Interviewer: The starting design is a nanobody against an HMA domain-containing protein from Hyphomicrobiales.

Target: MLVKLSDPMQREIEATVRLKAGESRVLDVFAVAEEVQLRFQDANVALEDIAALVARLGAQSGCALELDGA

Starting binder: QVQLVESGGGLVQPGGSLRLSCAASGRQFSKFAYNWVRQPPGKGLEWVSGIRSDGGTTTYADSVEGRFTIIRDNDKKMVYLQMTSLKTEDTAVYYCARTLLLLENATYEGQGTQVTVSS

Predicted structure:
């Protein structure tokens, strides 16, 4: 069951994924999710929910997804 | 790639119990949610249960609530499905899946484990 993310957070995730996808063919999902979570600390959003959207958007952008750490 | 390996299936009578296991690889096991999905004979995939990475939030399909319990062990990188009061309608191949994989696009990441509930 996925928690709906706020519109500002969704837009930030989209922008961050777009930027990272332009820099590399491999997207480090949890690193990106942690970066976004830090910017929205008072939103009380679980890292898991952010990471799920990061992964979806990264895959849609054609990135290989790194899910287990480099 | 990370692999998920299901085991623990078998043939059991109605009313019986089984515990399914899902062995996961990968350093970031504790950061994922996990789900059990099943495929009854001749049918599509059906979501059964999920457990979030926080370890405290579990969810169940109406058809199994009260009978099945999902458990995770981050130290052993294991997910379990404790099944009790099994019914013939629970007969299916059961698959373990991570939440970051889309359920509507999920292909089994492992071979699954067969559960057959029959007299």
């Amino acid at each position: 069951m996925l928690v709906k993310l706020s519109d500002p957070m969704q837009r930030e995730i989209e922008a961050t994924v777009r930027l990272k996808a332009g820099e590399s063919r491999v997207l480090d999902v949890f690193a990106v999710a942690e970066e976004v979570q830090l910017r929205f600390q008072d939103a009380n959003v679980a890292l898991e929910d952010i990471a799920a959207l990061v992964a979806r958007l990264g895959a849609q952008s054609g990135c290989a997804l790194e899910l287990d750490g480099a | 790639q990370v692999q998920l390996v299901e085991s623990g299936g078998g043939l059991v009578q109605p009313g019986g119990s089984l515990r399914l296991s899902c062995a996961a690889s990968g350093r970031q096991f504790s950061k994922f949610a996990y789900n059990w999905v099943r495929q009854p004979p001749g049918k599509g995939l059906e979501w059964v249960s999920g457990i979030r990475s926080d370890g405290g939030t579990t969810t169940y399909a109406d058809s199994v609530e009260g009978r099945f319990t999902i458990i995770r062990d981050n130290d052993k990188k294991m997910v379990y499905l404790q099944m009790t009061s099994l019914k013939t309608e629970d007969t299916a191949v059961y698959y373990c899946a991570r939440t970051l994989l889309l359920l509507e696009n999920a292909t089994y990441e492992g071979q699954g484990t067969q559960v057959t509930v029959s007299s």

Numbering each chain sequentially, without an antibody scheme, how does the binder sit?

Designer: Binder Lys31, Phe32 and Leu100 gather around target Phe30, with Lys31 also pairing with target Glu34. Binder Arg52 and Ser53 hold target Glu48, while binder Val2, Gln28 and Arg98 meet target Asp68. Every structure and outcome here is computed, not measured.

Interviewer: That is our first reference. Does binding survive the binder edit p.Arg98Lys intact?

Designer: No, it is predicted to weaken. Arginine forms a salt bridge with target Asp68, whereas the mutant cannot be placed reliably. Lysine keeps the charge, so arginine's reach or forked tip probably matters.

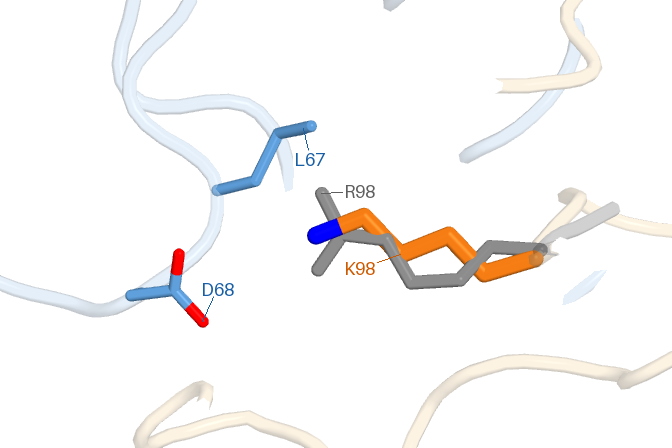
p.Arg98Lys overlaid on the reference pose, with the old side chain gray, the new one orange, and target Leu67 and Asp68 blue. Here and below, any dashes link polar atoms that lie close in one sampled model; the text follows the consensus of the predictions, so the two can differ.

Interviewer: Is binding enhanced by p.Ser53Arg?

Designer: No, predicted binding is diminished. Serine hydrogen-bonds to target Glu48 through both backbone and side chain. The mutant's pose is uncertain, but arginine may be too bulky for that close approach.

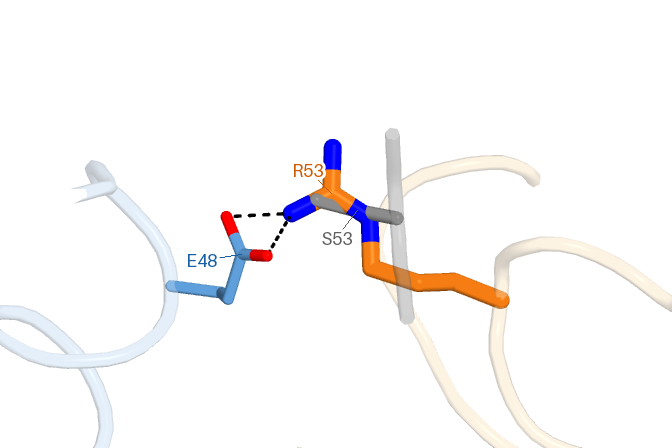
p.Ser53Arg beside target Glu48.

Interviewer: Is p.Gln28His expected to enhance or reduce affinity?

Designer: Expected to do neither, so glutamine stays. Histidine keeps the contact with target Asp68, touches target Phe30 and hydrogen-bonds to the backbone of target Gly69. The added contacts don't explain the tie.

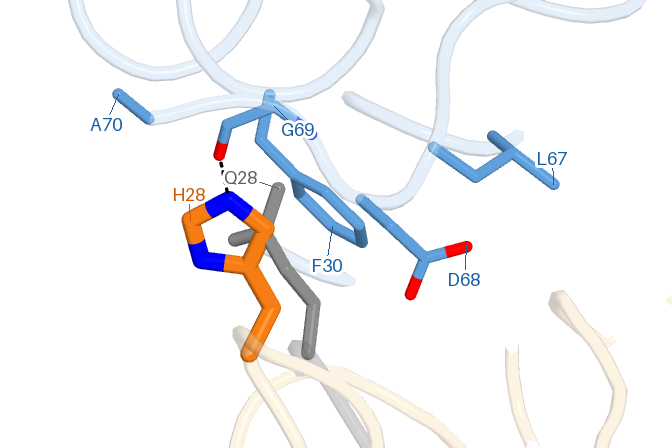
p.Gln28His with target Phe30, Asp68 and Gly69.

Interviewer: Sort p.Phe32Leu: stronger binder, weaker binder or no change?

Designer: Weaker, as modelled. Phenylalanine rests against target Phe30 and Leu67, while leucine yields no dependable pose. This hydrophobic patch seems to suit a flat ring better than a branched chain.

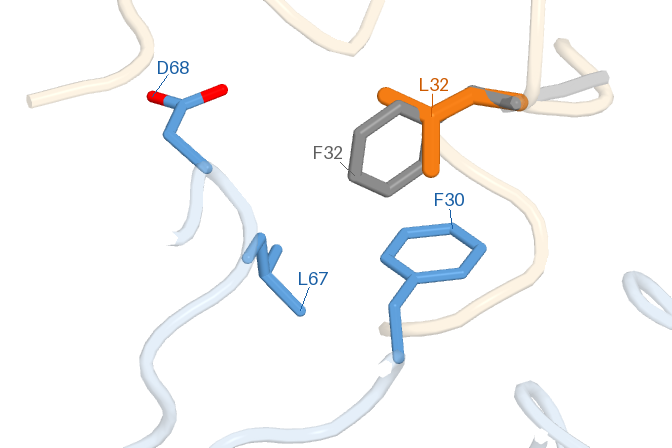
p.Phe32Leu near target Phe30 and Leu67.

Interviewer: Does p.Ser53Tyr outperform the reference?

Designer: No, it is predicted to underperform. Serine's hydrogen bonds to target Glu48 give way to an uncertain placement. Tyrosine also has a hydroxyl, but its ring probably needs too much room.

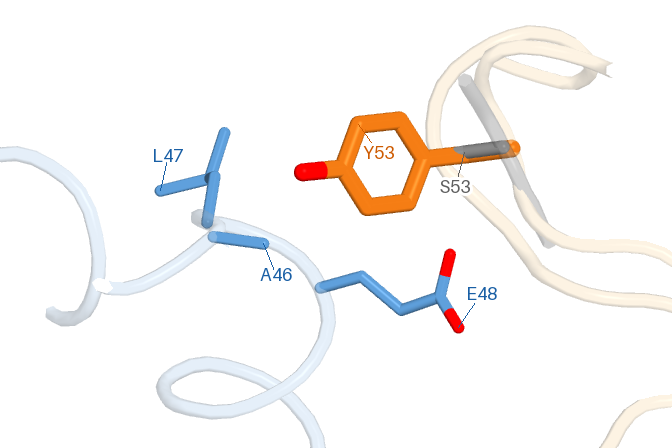
p.Ser53Tyr overlaid on the reference pose, near target Ala46, Leu47 and Glu48.

Interviewer: Does binding survive p.Gln28Arg?

Designer: Yes, and it is predicted to improve, making this mutant the reference. Glutamine only leans on target Asp68. Arginine keeps that contact, touches target Phe30, hydrogen-bonds to the backbone of target Leu67 and forms a salt bridge with target Asp28. That charge pairing may be what histidine lacks.

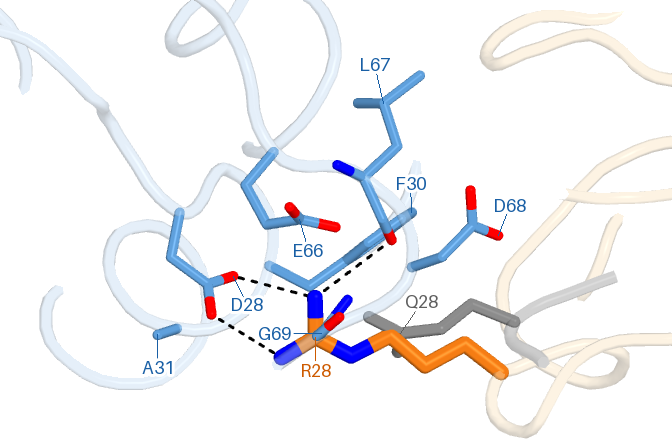
p.Gln28Arg among target Asp28, Phe30, Leu67 and Asp68.

Interviewer: Is binding enhanced by p.Phe32Trp?

Designer: No, diminished in the prediction. Both rings contact target Phe30 and Leu67, but binder Leu101 loses touch with target Glu48. The larger ring may nudge the neighboring loop.

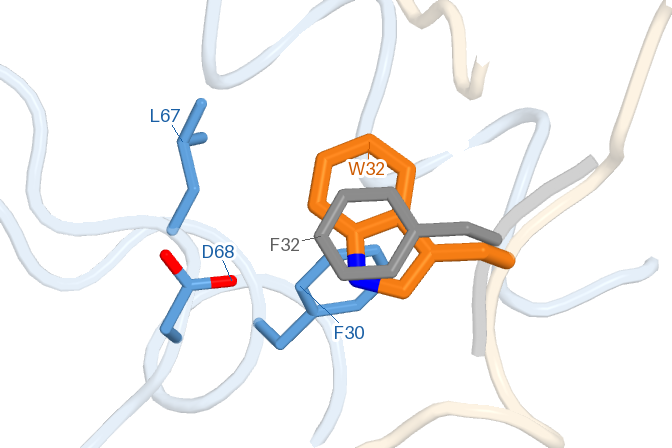
p.Phe32Trp beside target Phe30 and Leu67.

Interviewer: Should p.Arg27Ile raise or lower affinity?

Designer: It is expected to lower it. Arginine hydrogen-bonds to the backbone of target Ala70, and the mutant has no trustworthy pose. Isoleucine's side chain cannot donate that bond, which may explain the loss.

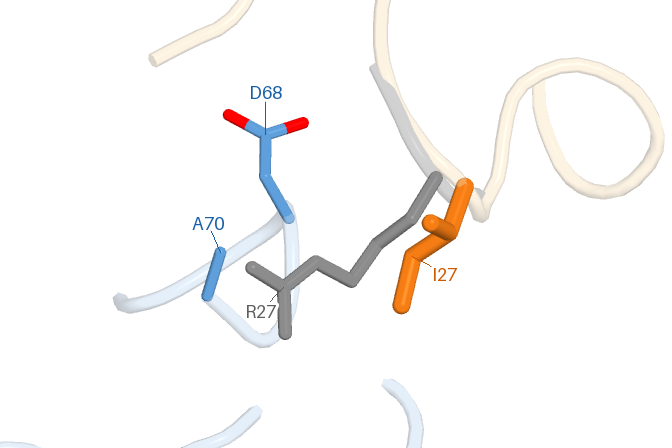
p.Arg27Ile near target Asp68 and Ala70.

Interviewer: Where does p.Phe32Val belong: stronger, weaker or unchanged?

Designer: Predicted weaker. Valine keeps target Phe30 but loses target Leu67, and the binder shifts. Binder Arg28 trades its salt bridge with target Asp28 for others with target Glu34 and Asp68, while binder Lys31 leaves target Phe30. The phenyl ring apparently helps position its neighbors.

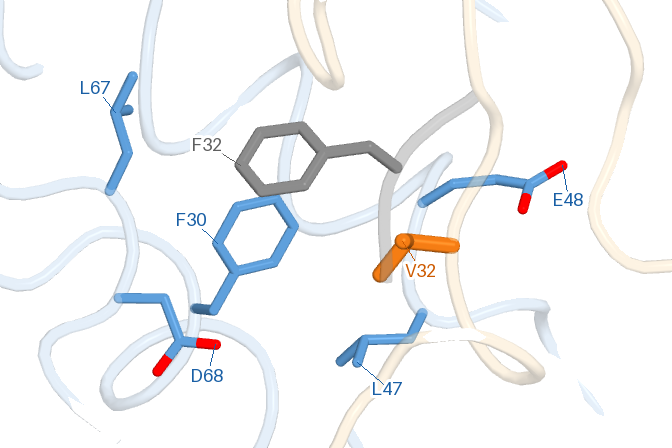
p.Phe32Val with target Phe30, Leu67 and Asp68.

Interviewer: Does p.Ala33Lys outperform the reference?

Designer: No, predicted performance is on par, and alanine stays. Both side chains merely graze target Glu48, so the added charge finds no salt bridge.

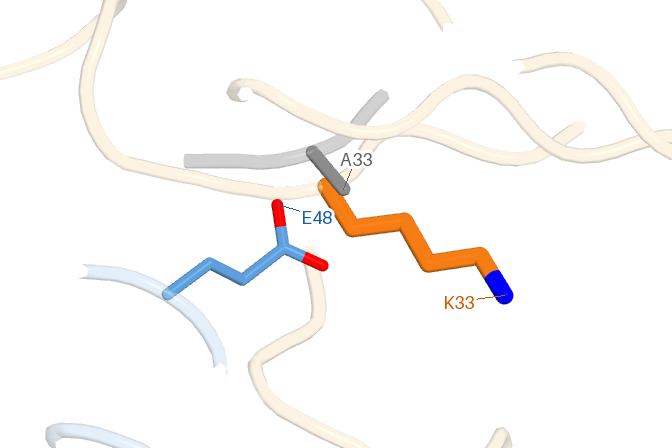
p.Ala33Lys beside target Glu48.

Interviewer: Does binding come through p.Arg98Met intact?

Designer: No, modelled binding weakens, and the pose becomes doubtful. Methionine is long but neutral, and cannot replace the salt bridge to target Asp68. Together with the lysine mutant, this suggests that both charge and geometry count.

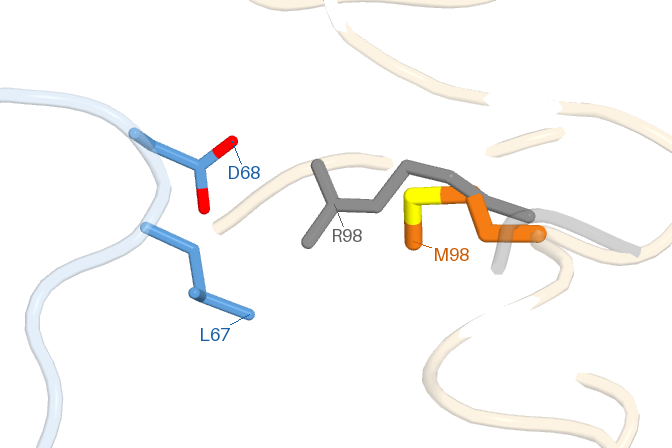
p.Arg98Met overlaid on the reference pose, near target Leu67 and Asp68.

Interviewer: Does p.Thr57Ser enhance binding?

Designer: No, predicted binding is essentially unaltered. Neither residue touches the target consistently, so losing a methyl group probably matters little. Threonine stays.

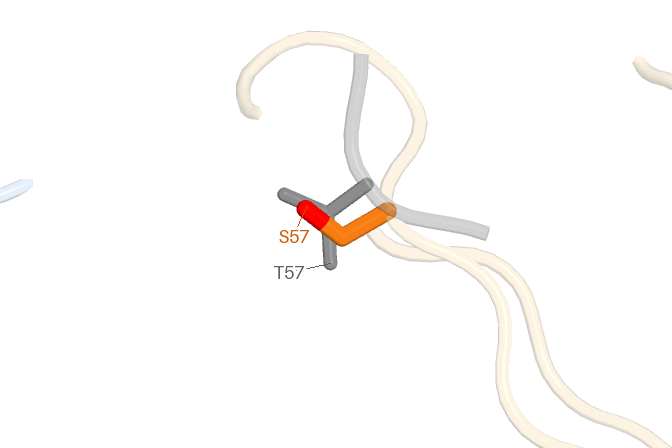
p.Thr57Ser, with no target residue close enough to draw.

Interviewer: Is p.Leu101Asn expected to enhance or reduce affinity?

Designer: Expected to enhance it, and this becomes the reference. Leucine lies against target Leu2, Glu48 and Ala52. Asparagine keeps the Glu48 contact and hydrogen-bonds to target Asp49, so an amide seems better suited to this acidic spot. Binder Leu103 now meets target Leu2, and binder Glu104 reaches target Ala52 and Arg56, which may also help.

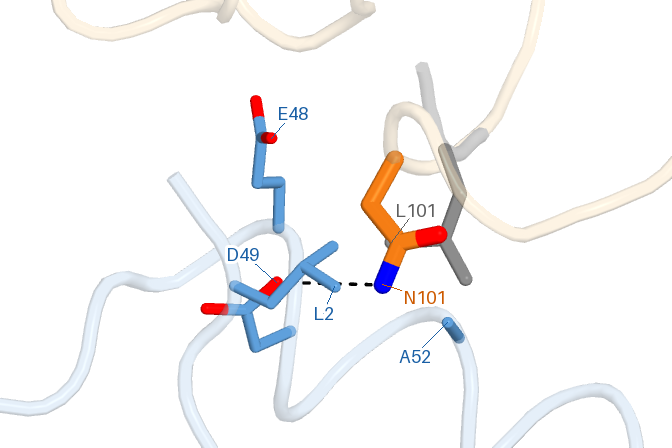
p.Leu101Asn among target Leu2, Glu48, Asp49 and Ala52.

Interviewer: Sort p.Glu104Leu: stronger, weaker or no change?

Designer: A weaker binder, by prediction. Glutamate touches target Ala52 and forms a salt bridge with target Arg56, whereas leucine makes no lasting contact. Losing the charge pair is the likely cost.

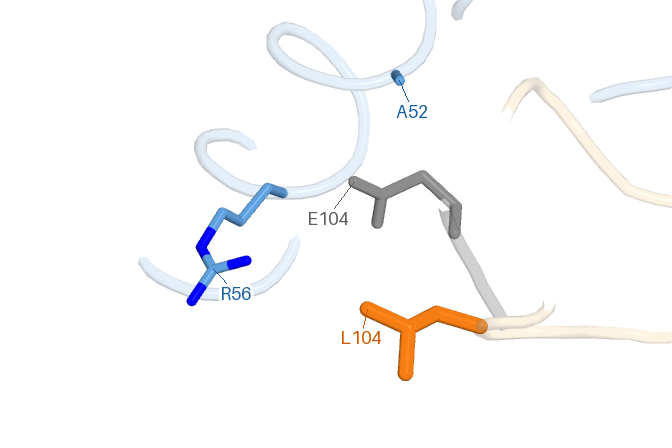
p.Glu104Leu near target Ala52 and Arg56.

Interviewer: Does p.Phe32Met outperform the reference?

Designer: No, it is predicted to underperform by a wide margin. Methionine still touches target Phe30 and Leu67, but binder Asn101 loses target Glu48 and Asp49, and binder Leu103 loses target Leu2. A flexible chain may support that loop less well than phenylalanine does.

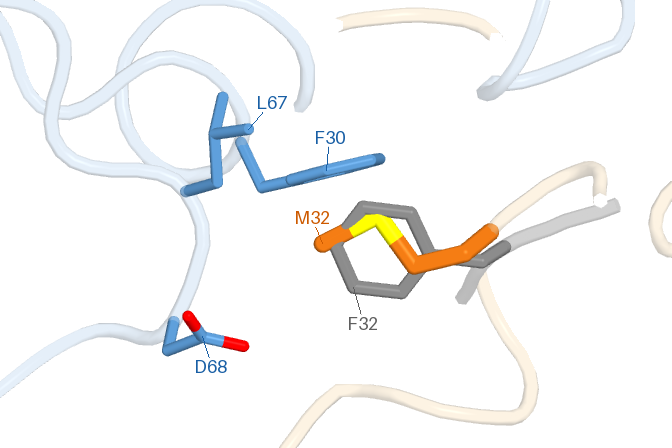
p.Phe32Met beside target Phe30 and Leu67.

Interviewer: Does binding survive p.Ala33Ser?

Designer: Yes, and it improves in the prediction, so serine joins the reference. Alanine hardly reaches target Glu48, while serine hydrogen-bonds to it. A short hydroxyl-bearing side chain apparently puts a donor where lysine does not.

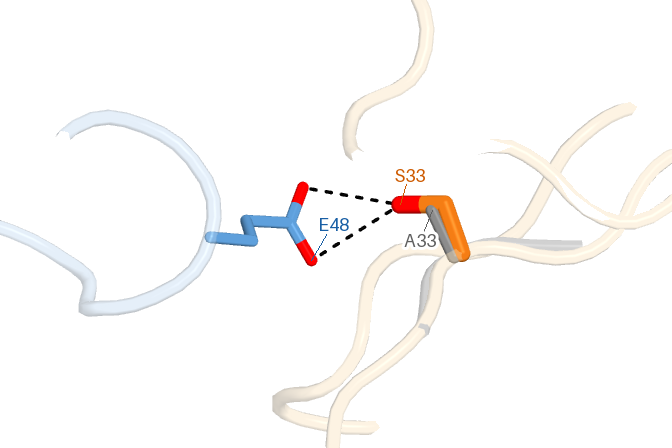
p.Ala33Ser near target Glu48.

Interviewer: On this reference, is binding enhanced by p.Ser53Arg?

Designer: No, predicted binding is greatly diminished. Arginine rests against target Glu48 without serine's hydrogen bonds. Binder Ser33 also loses its bond to that glutamate, and binder Glu104 its salt bridge to target Arg56. Bulk again seems to outweigh complementary charge.

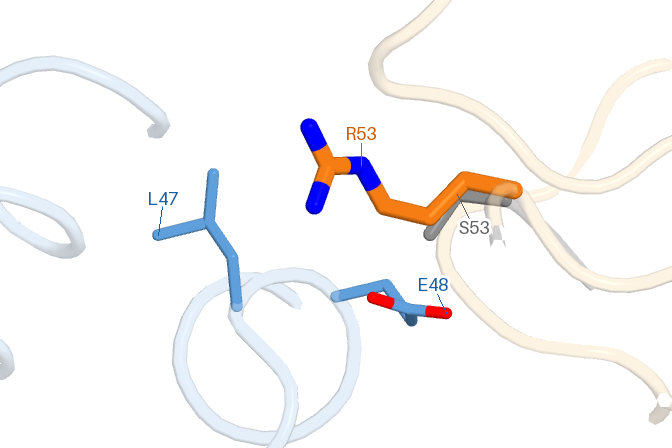
p.Ser53Arg with target Leu47 and Glu48.

Interviewer: Should p.Leu100Tyr raise or lower affinity?

Designer: It is expected to lower it sharply. Leucine nestles among target Phe30, Ala51 and Ala52, whereas tyrosine lies against target Ala52, Ala55 and Leu67. Binder Asn101 and Leu103 lose packing too, suggesting that the ring outgrows leucine's niche and displaces the loop.

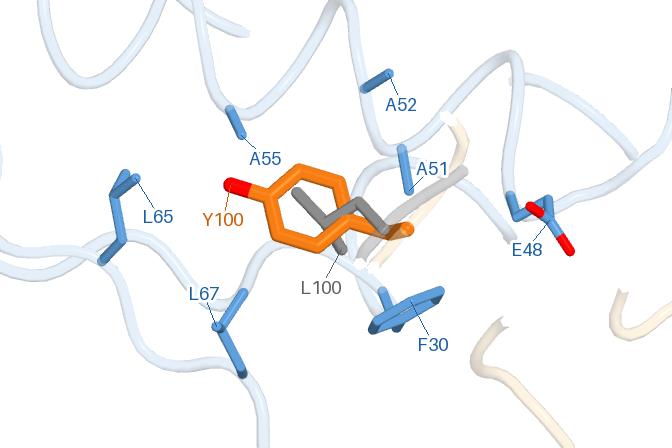
p.Leu100Tyr among target Phe30, Ala51, Ala52, Ala55 and Leu67.

Interviewer: Which design comes out best overall?

Designer: The one carrying p.Gln28Arg, p.Ala33Ser and p.Leu101Asn. It is predicted to bind far better than the start, with a confidently modelled interface.

Final binder: QVQLVESGGGLVQPGGSLRLSCAASGRRFSKFSYNWVRQPPGKGLEWVSGIRSDGGTTTYADSVEGRFTIIRDNDKKMVYLQMTSLKTEDTAVYYCARTLNLLENATYEGQGTQVTVSS

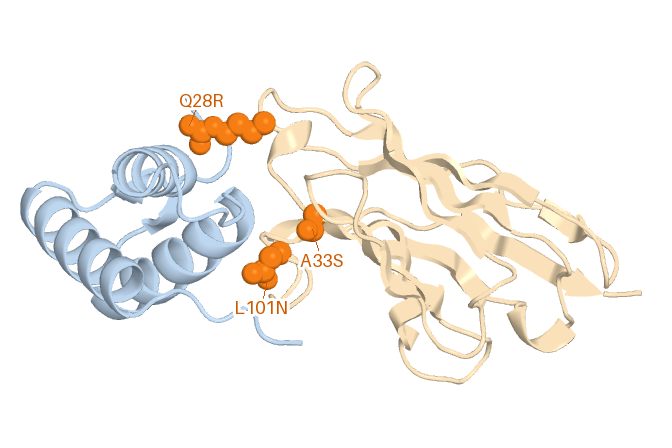
The final complex, with the target pale blue, the binder pale orange and side chains that differ from the start as orange spheres.

Interviewer: What does this target want from a binder?

Designer: The predictions favor a closely fitted hydrophobic center, with binder Phe32 and Leu100 against the patch formed by target Phe30, Ala51, Ala52 and Leu67.

Around it, they favor matched charges. Binder Arg28 pairs with target Asp28, binder Arg98 with target Asp68, and binder Glu104 with target Arg56, while binder Arg27 offers a donor to the target backbone. Binder Lys31 and Arg52 also form salt bridges, though no mutant tests them. At target Glu48 and Asp49, the preference is for compact hydrogen-bond donors: binder Ser33, Ser53 and Asn101.

On the binder, the predictions argue against bulk at position 53, tyrosine at 100, and smaller, larger or more flexible substitutes for Phe32. They also disfavor hydrophobic replacements at 27, 98 and 104, and even the charge-preserving lysine at 98.